Researcher: The target is pyridoxamine 5'-phosphate oxidase from a Chloroflexota bacterium, possibly a single domain of it: MKLHGPWSSEEIQRFLKETTIPMQIAVNDTNTNPLLISLWFISDGLSLWCATQSSAKILRHLQSHPVCGFQISPETMPYRGVRGQARVTLSDDDGPGILETLVDKYIAEQESDFSRWLLARKDTEIAIKLEPLKITSWDYSPRMNKKIVGNDI

The starting design is an 89-residue minibinder: NKAEESLKEGIRLANHRFGEAGQVDFQDWLKNYVDFLIFFAKEHGGSPSVIAELEDILAKANSYPEEERSAIINRVLELQQEILEKARQ

Predicted starting complex, target first:
Amino acid sequence: MKLHGPWSSEEIQRFLKETTIPMQIAVNDTNTNPLLISLWFISDGLSLWCATQSSAKILRHLQSHPVCGFQISPETMPYRGVRGQARVTLSDDDGPGILETLVDKYIAEQESDFSRWLLARKDTEIAIKLEPLKITSWDYSPRMNKKIVGNDI
Amino acid sequence: NKAEESLKEGIRLANHRFGEAGQVDFQDWLKNYVDFLIFFAKEHGGSPSVIAELEDILAKANSYPEEERSAIINRVLELQQEILEKARQ
């Protein structure tokens, strides 16, 4: 796997852990036309995990074409983020656990109606694992290591 | 009041996770968004707010692909009937 841009592996992993926004994912439909959708994600090292219901049509596209593009980027300043390409694997067995971790990450009130609704469906949730082939970071924030180098942002 | 705040938060989270722009097609979106509304109605009873959300979906039906428009309307009408039937119990 190749890393490009200003962030180290450790910095990318921290960004992925701390960021609670959907990932944009580009997939090929069955006619190889591109589609863009959003999925909640969690990270494990540089690997990414999503989950969706077994009836979701994105699963057919990923079964046919088990590769995707992805981007995770906050919409507000400072502009920063990661993008890349990944191979995809689907897992029935990991679905419930990944959904529980997504709920923990994205929902403040664990006993909310929305949490309970999601978790009531956990046994039909399918996990989507992204294993990146390439990750590119960008960061237009003020340079945090400016004190060390003394150069421009 | 608590139920209304929970509905507002649930709608926000549903749009954050399953927003219409982030779904492959209407049926994926309908499955998630409307199924949450049914779950909410089962927990709290049918409410004017849930009915208003379903009516908003119907009002937007013309913004969906023409070939799917009748399916959209029929699905929402079926869900309204399920909510009303549950409220009678």

Where does it sit?

Modeller: Binder helix 1 lies against target P22, W40, Y106, I107 and F114. Helix 2 runs past target D113, R116, W117 and R121, and its start, with the preceding loop, meets target A56 and K57. All structures and binding effects here are computed, not measured. Each round is compared with the template, the best design so far.

Researcher: Round one is R17L+F40L. Binder R17, in helix 1, touches target W40, hydrogen-bonds to the A51 backbone and pairs with E125, though near the like-charged R121. Binder F40, in helix 2, rests on target D113.

Modeller: The pair scores below the template. L17 trades the polar links for nonpolar contact with target W40, F114 and L118, while L40 still meets D113. Either swap could carry the cost.

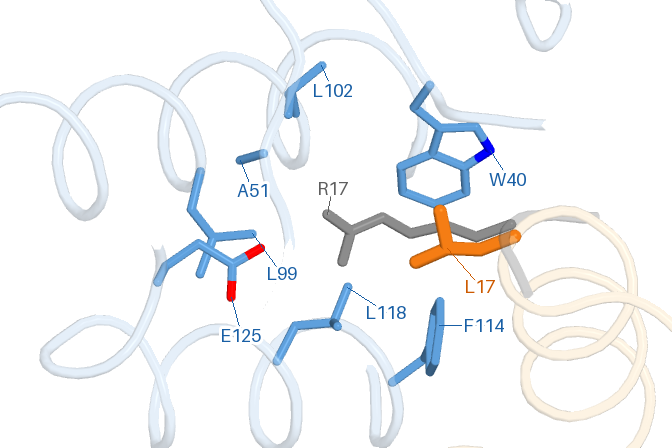
R17L among target W40, A51, F114, L118 and E125, with the old side chain gray, the new one orange and target residues blue. In every panel, a dashed line is a polar contact in that particular model; a bond that most other predictions lack is treated as absent in the text.

Researcher: What about Q23K+E68Q? Neither binder position, in the loop and helix 4 respectively, has steady target contact.

Modeller: The predicted effect is neutral. Both new residues stay clear of the target too. Binder D28 loses its hold on target A56 and the K57 backbone without apparent cost.

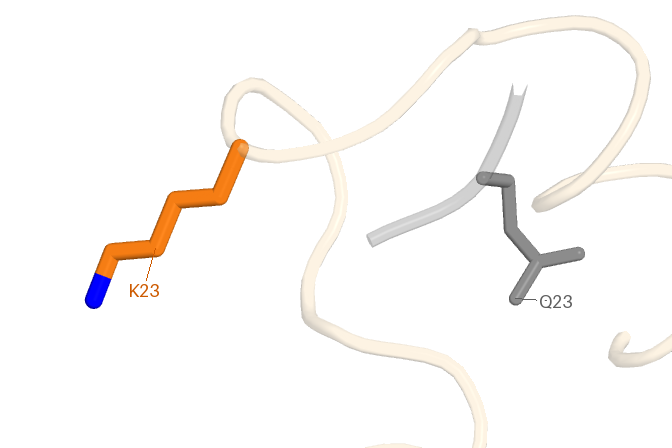
Q23K, with the old binder overlaid on the new pose and no target residue near enough to draw.

Researcher: And Q27E? Binder Q27, early in helix 2, only grazes target K57.

Modeller: It ranks about level. E27 settles against K57, but binder D25 loses its salt bridge to that lysine, so the changes may cancel.

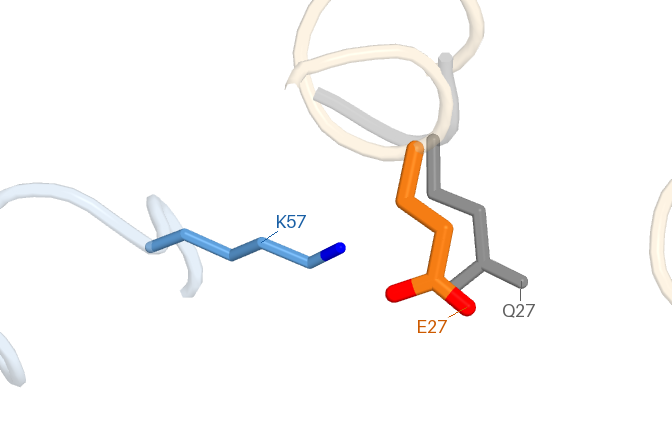
Q27E beside target K57.

Researcher: What does Q23K do alone, at that loop position without a steady partner?

Modeller: The design is predicted to bind about as well. K23 merely brushes target Q24 and S38. Binder D25 lets go of target K57, and binder F18 of target F114.

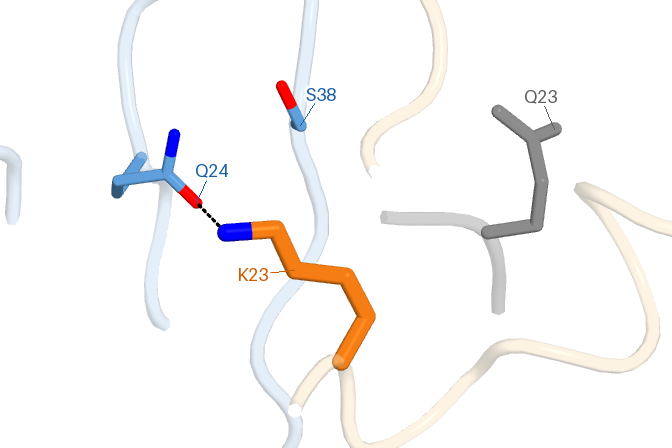
Q23K near target Q24 and S38, with the old binder overlaid on the new pose.

Researcher: Next is H16N+D35E. Binder H16, in helix 1, nestles against target P22, W40 and Y106 and hydrogen-bonds to W40. Binder D35, in helix 2, touches target W117.

Modeller: The ranking hardly moves. The smaller N16 keeps P22 and the hydrogen bond but loses the aromatic packing. E35 preserves both the charge and the W117 contact. New links from binder V24 to target K57 and binder K31 to target S55 may compensate.

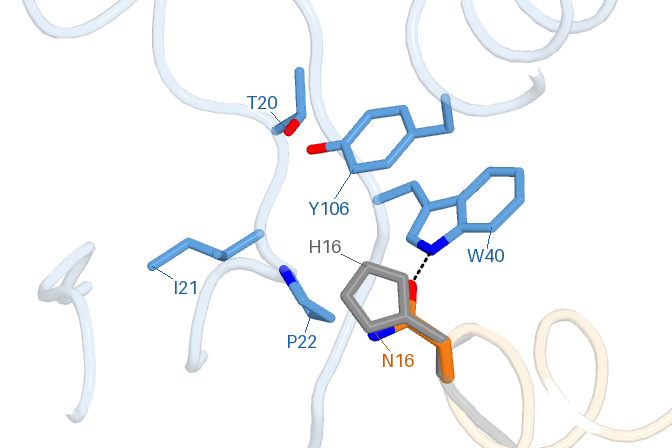
H16N beside target P22, W40 and Y106.

Researcher: How about Y33R? That helix 2 tyrosine has no lasting contact with the target.

Modeller: It scores above the template and takes its place. R33 has no steady contact either, but binder R17 now reaches target L118, and binder N32 meets target W117. The effect seems indirect, perhaps a shift in how the helices sit.

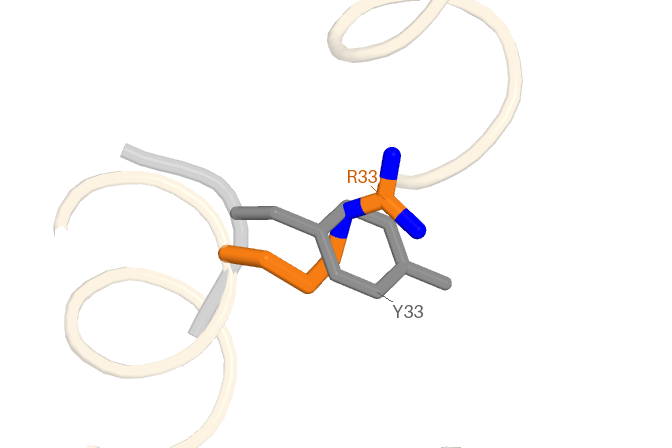
Y33R, with no target residue near enough to draw.

Researcher: With R33 carried forward, what does H16M do to the histidine's contacts with target P22, W40 and Y106?

Modeller: There is no clear predicted effect. Methionine keeps the packing but drops the hydrogen bond to W40, roughly the reverse of asparagine. Either kind of contact may suffice here.

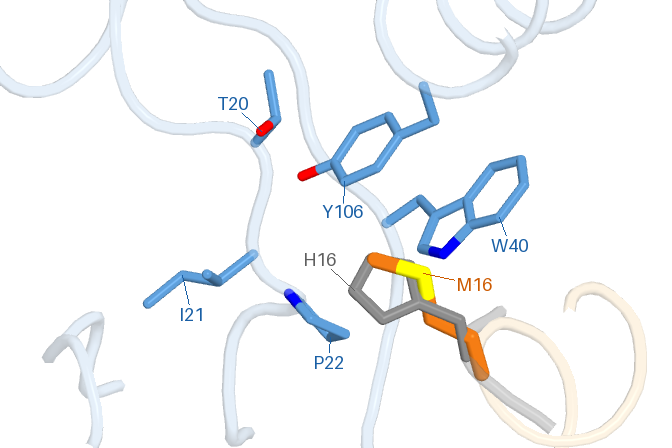
H16M against target P22, W40 and Y106.

Researcher: Now F36L+F39Y, in helix 2. Binder F36 lies on target D113, F114 and W117, and binder F39 on target D113, R116 and W117.

Modeller: They score level with the template. L36 retains F114 and W117, and Y39 retains D113 and W117, though binder E43 loses its salt bridge to target R116. Leucine seems able to cover the aromatic patch.

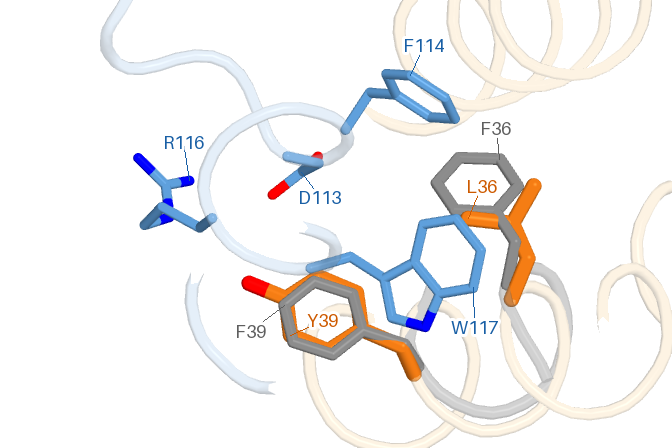
F36L+F39Y facing target D113, F114, R116 and W117.

Researcher: And F39Y alone, where the phenylalanine spans target D113, R116 and W117?

Modeller: It ranks much the same. Tyrosine keeps those partners, as a similar ring might, and its hydroxyl brings no evident benefit. Binder E43 again parts from target R116.

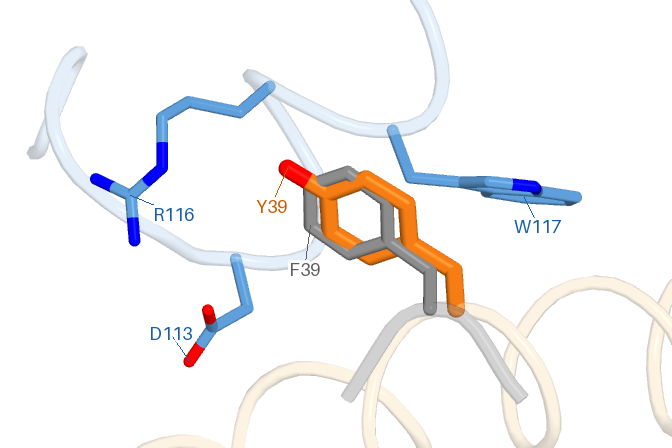
F39Y beside target D113, R116 and W117.

Researcher: Take D28M+D35I, both in helix 2. Binder D28 touches target A56 and hydrogen-bonds to the K57 backbone, while binder D35 leans on target W117.

Modeller: The predicted effect is strongly negative. M28 finds no steady partner, I35 stays on W117, and binder R17 and D25 lose packing on target L118 and K57, respectively. Removing both acids near a basic surface may hurt, as may isoleucine's branching within a helix, but neither swap is isolated.

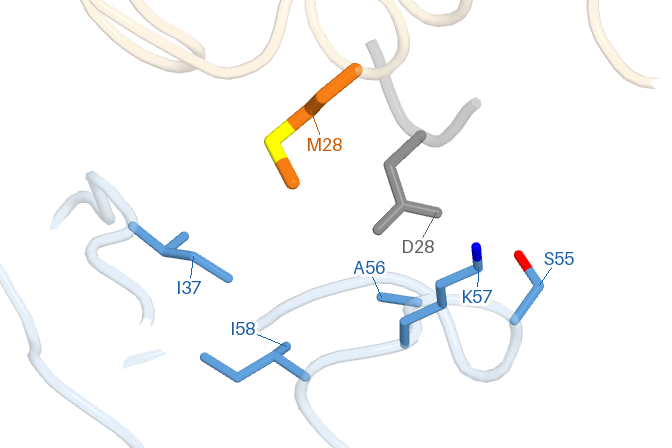
D28M near target S55, A56 and K57.

Researcher: What of R12K, at a helix 1 position with no steady target contact?

Modeller: Predicted binding is essentially unchanged. Lysine keeps the charge and likewise stays off the target.

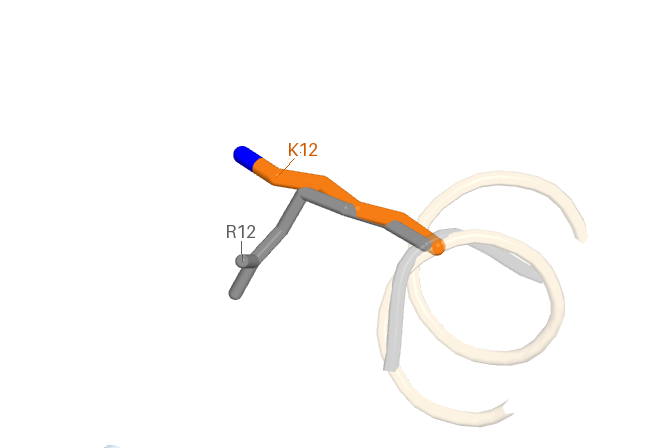
R12K, with no target residue near enough to draw.

Researcher: Consider D28P+N32M. Binder D28 holds target A56 and the K57 backbone. Binder N32, a turn along helix 2, touches target W117 and hydrogen-bonds to R121.

Modeller: This design is predicted to bind worse. P28 has no stable contact, and M32 keeps W117 but loses the R121 bond. That loss could matter, or proline could disturb the helix. Binder R17 and F18 also lose some packing.

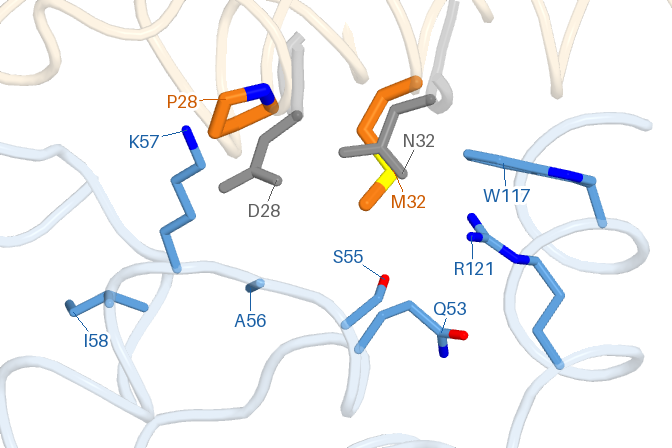
D28P+N32M near target A56, K57, W117 and R121.

Researcher: Then F39W+E68Y? Binder F39 covers target D113, R116 and W117, whereas binder E68 is off the interface.

Modeller: It ranks neither higher nor lower. W39 keeps the same partners and Y68 finds none. Binder N32 and D35 slip off target W117, so the larger ring may just displace its neighbours.

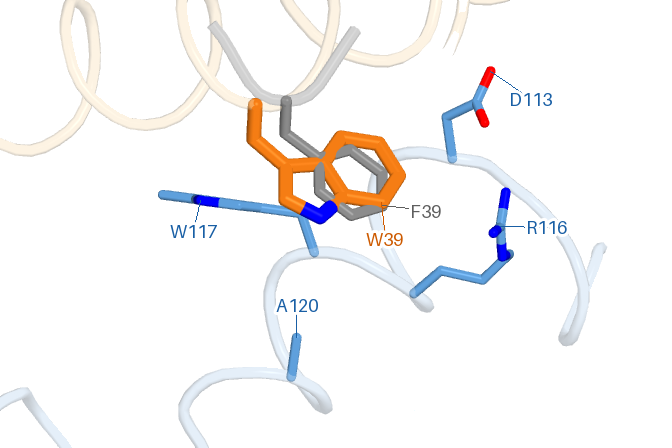
F39W beside target D113, R116, W117 and A120.

Researcher: What happens with E43S? That helix 2 glutamate forms a salt bridge with target R116.

Modeller: The design scores about the same. Serine only skims target D113 and R116, so the bridge appears dispensable, consistent with the F39Y rounds.

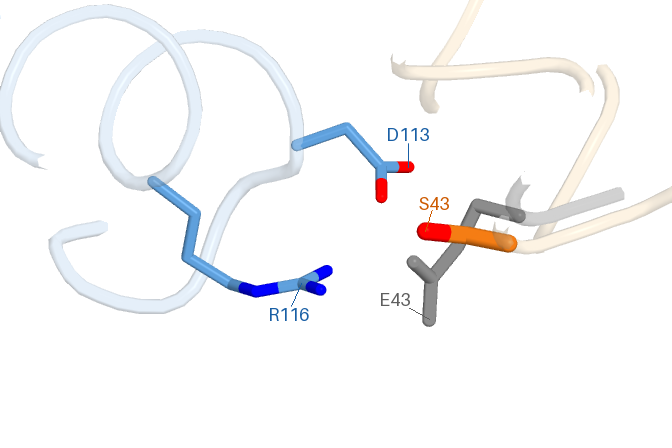
E43S near target D113 and R116.

Researcher: And K31R? Binder K31, in helix 2, sits near the like charge of target R121.

Modeller: The predicted effect is negligible. R31 touches and hydrogen-bonds to target S55, but an extra polar contact evidently need not raise the ranking.

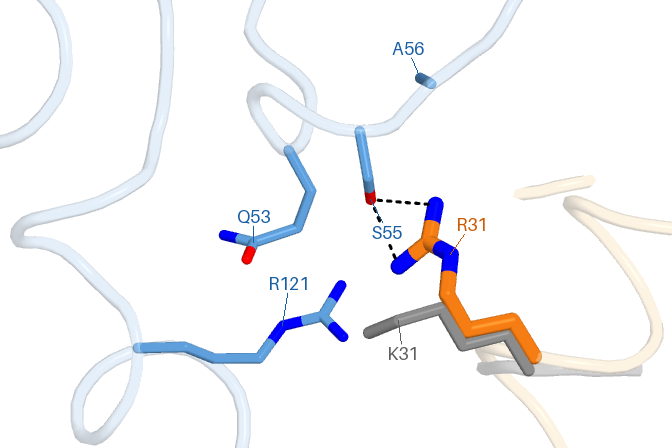
K31R near target Q53, S55, A56 and R121.

Researcher: How does L13Y+D28L fare? Binder L13, in helix 1, lies against target W40, I107 and F114, and binder D28 against target A56 and the K57 backbone.

Modeller: It ranks alongside the template. Y13 keeps its partners and adds a hydrogen bond to the target A108 backbone. L28 rests on target Q53 and A56, while binder D25 trades its K57 salt bridge for a backbone bond. Aspartate at 28 therefore seems replaceable, at least in this pairing.

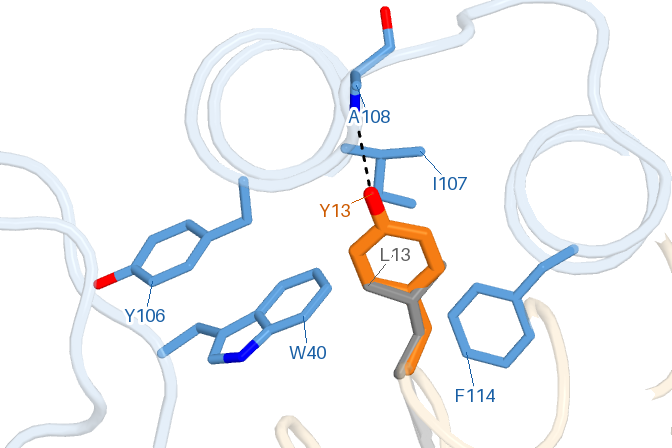
L13Y among target W40, I107, A108 and F114.

Researcher: What about R17M+D28N? Binder R17 touches target W40 and L118 and bonds to A51 and E125. Binder D28 again starts on target A56 and K57.

Modeller: It is predicted to bind comparably. M17 lies on target W40, F114 and L118 without the polar links, and N28 has no steady contact. Losing those contacts alone thus seems a poor explanation for the earlier drops involving 17 and 28.

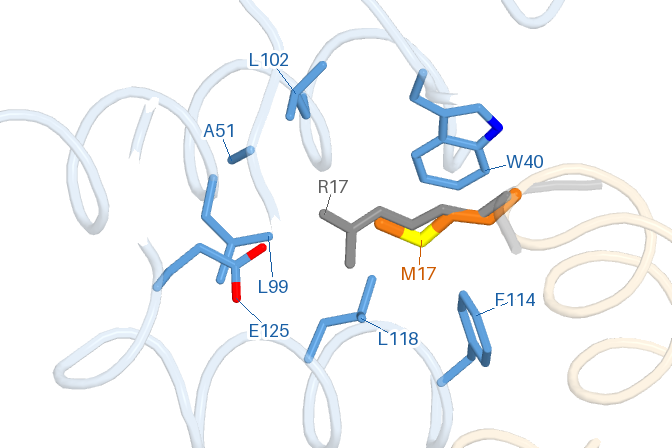
R17M among target W40, A51, F114, L118 and E125.

Researcher: And A14F+Q27E? Binder A14, in helix 1, touches target F114, and binder Q27 grazes target K57.

Modeller: The pair scores far above the template and replaces it. F14 spans target F114 and W117, plausibly covering aromatic surface that alanine cannot reach. E27 forms a salt bridge with target K57, this time without costing binder D25 its own. Binder R17 gains target F114, and binder D35 hydrogen-bonds to target W117. Q27E alone was neutral on the earlier template, which points toward A14F, but the two may cooperate.

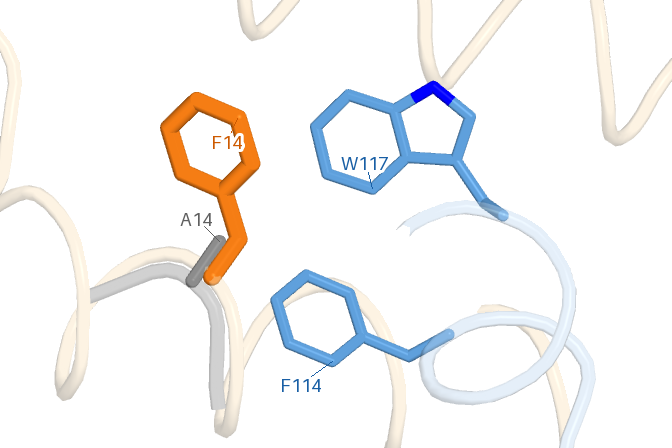
A14F against target F114 and W117.

Researcher: Which design comes out best?

Modeller: The one carrying A14F+Q27E+Y33R, which ranks far higher than the start and has a confidently predicted interface: NKAEESLKEGIRLFNHRFGEAGQVDFEDWLKNRVDFLIFFAKEHGGSPSVIAELEDILAKANSYPEEERSAIINRVLELQQEILEKARQ

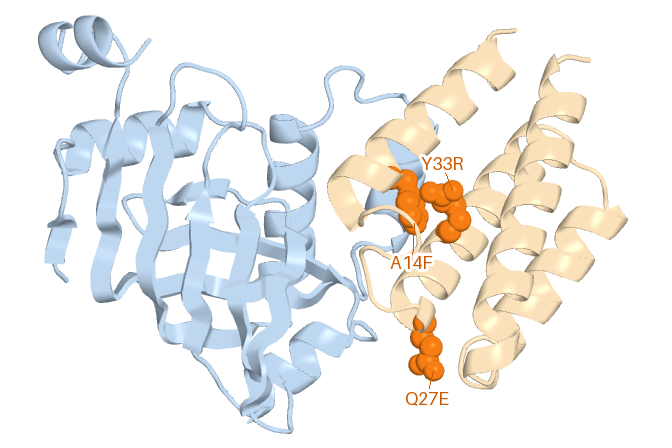
The whole final complex, with the target pale blue, the binder pale orange and side chains changed from the start as orange spheres.

Researcher: So what does this target want?

Modeller: The predictions favor nonpolar cover over target I107, F114, W117 and L118, supplied by binder L13, F14, F18, F36 and F39. A large ring at 14 looks especially useful. In the combinations tried, 13 accepts tyrosine, 36 leucine, and 39 tyrosine or tryptophan. Beside target W40, binder 16 takes histidine, asparagine or methionine, and 17 arginine or methionine.

Around that patch, the favored design places binder acids at 25, 27 and 28 toward target K57, and N32 and D35 toward target R121. It also keeps R33, whose predicted benefit appears indirect. Individual polar links, such as binder E43 to target R116, are often expendable.

The predictions argue against D28M+D35I most strongly, and also against D28P+N32M and R17L+F40L, though no single swap in those pairs can be blamed.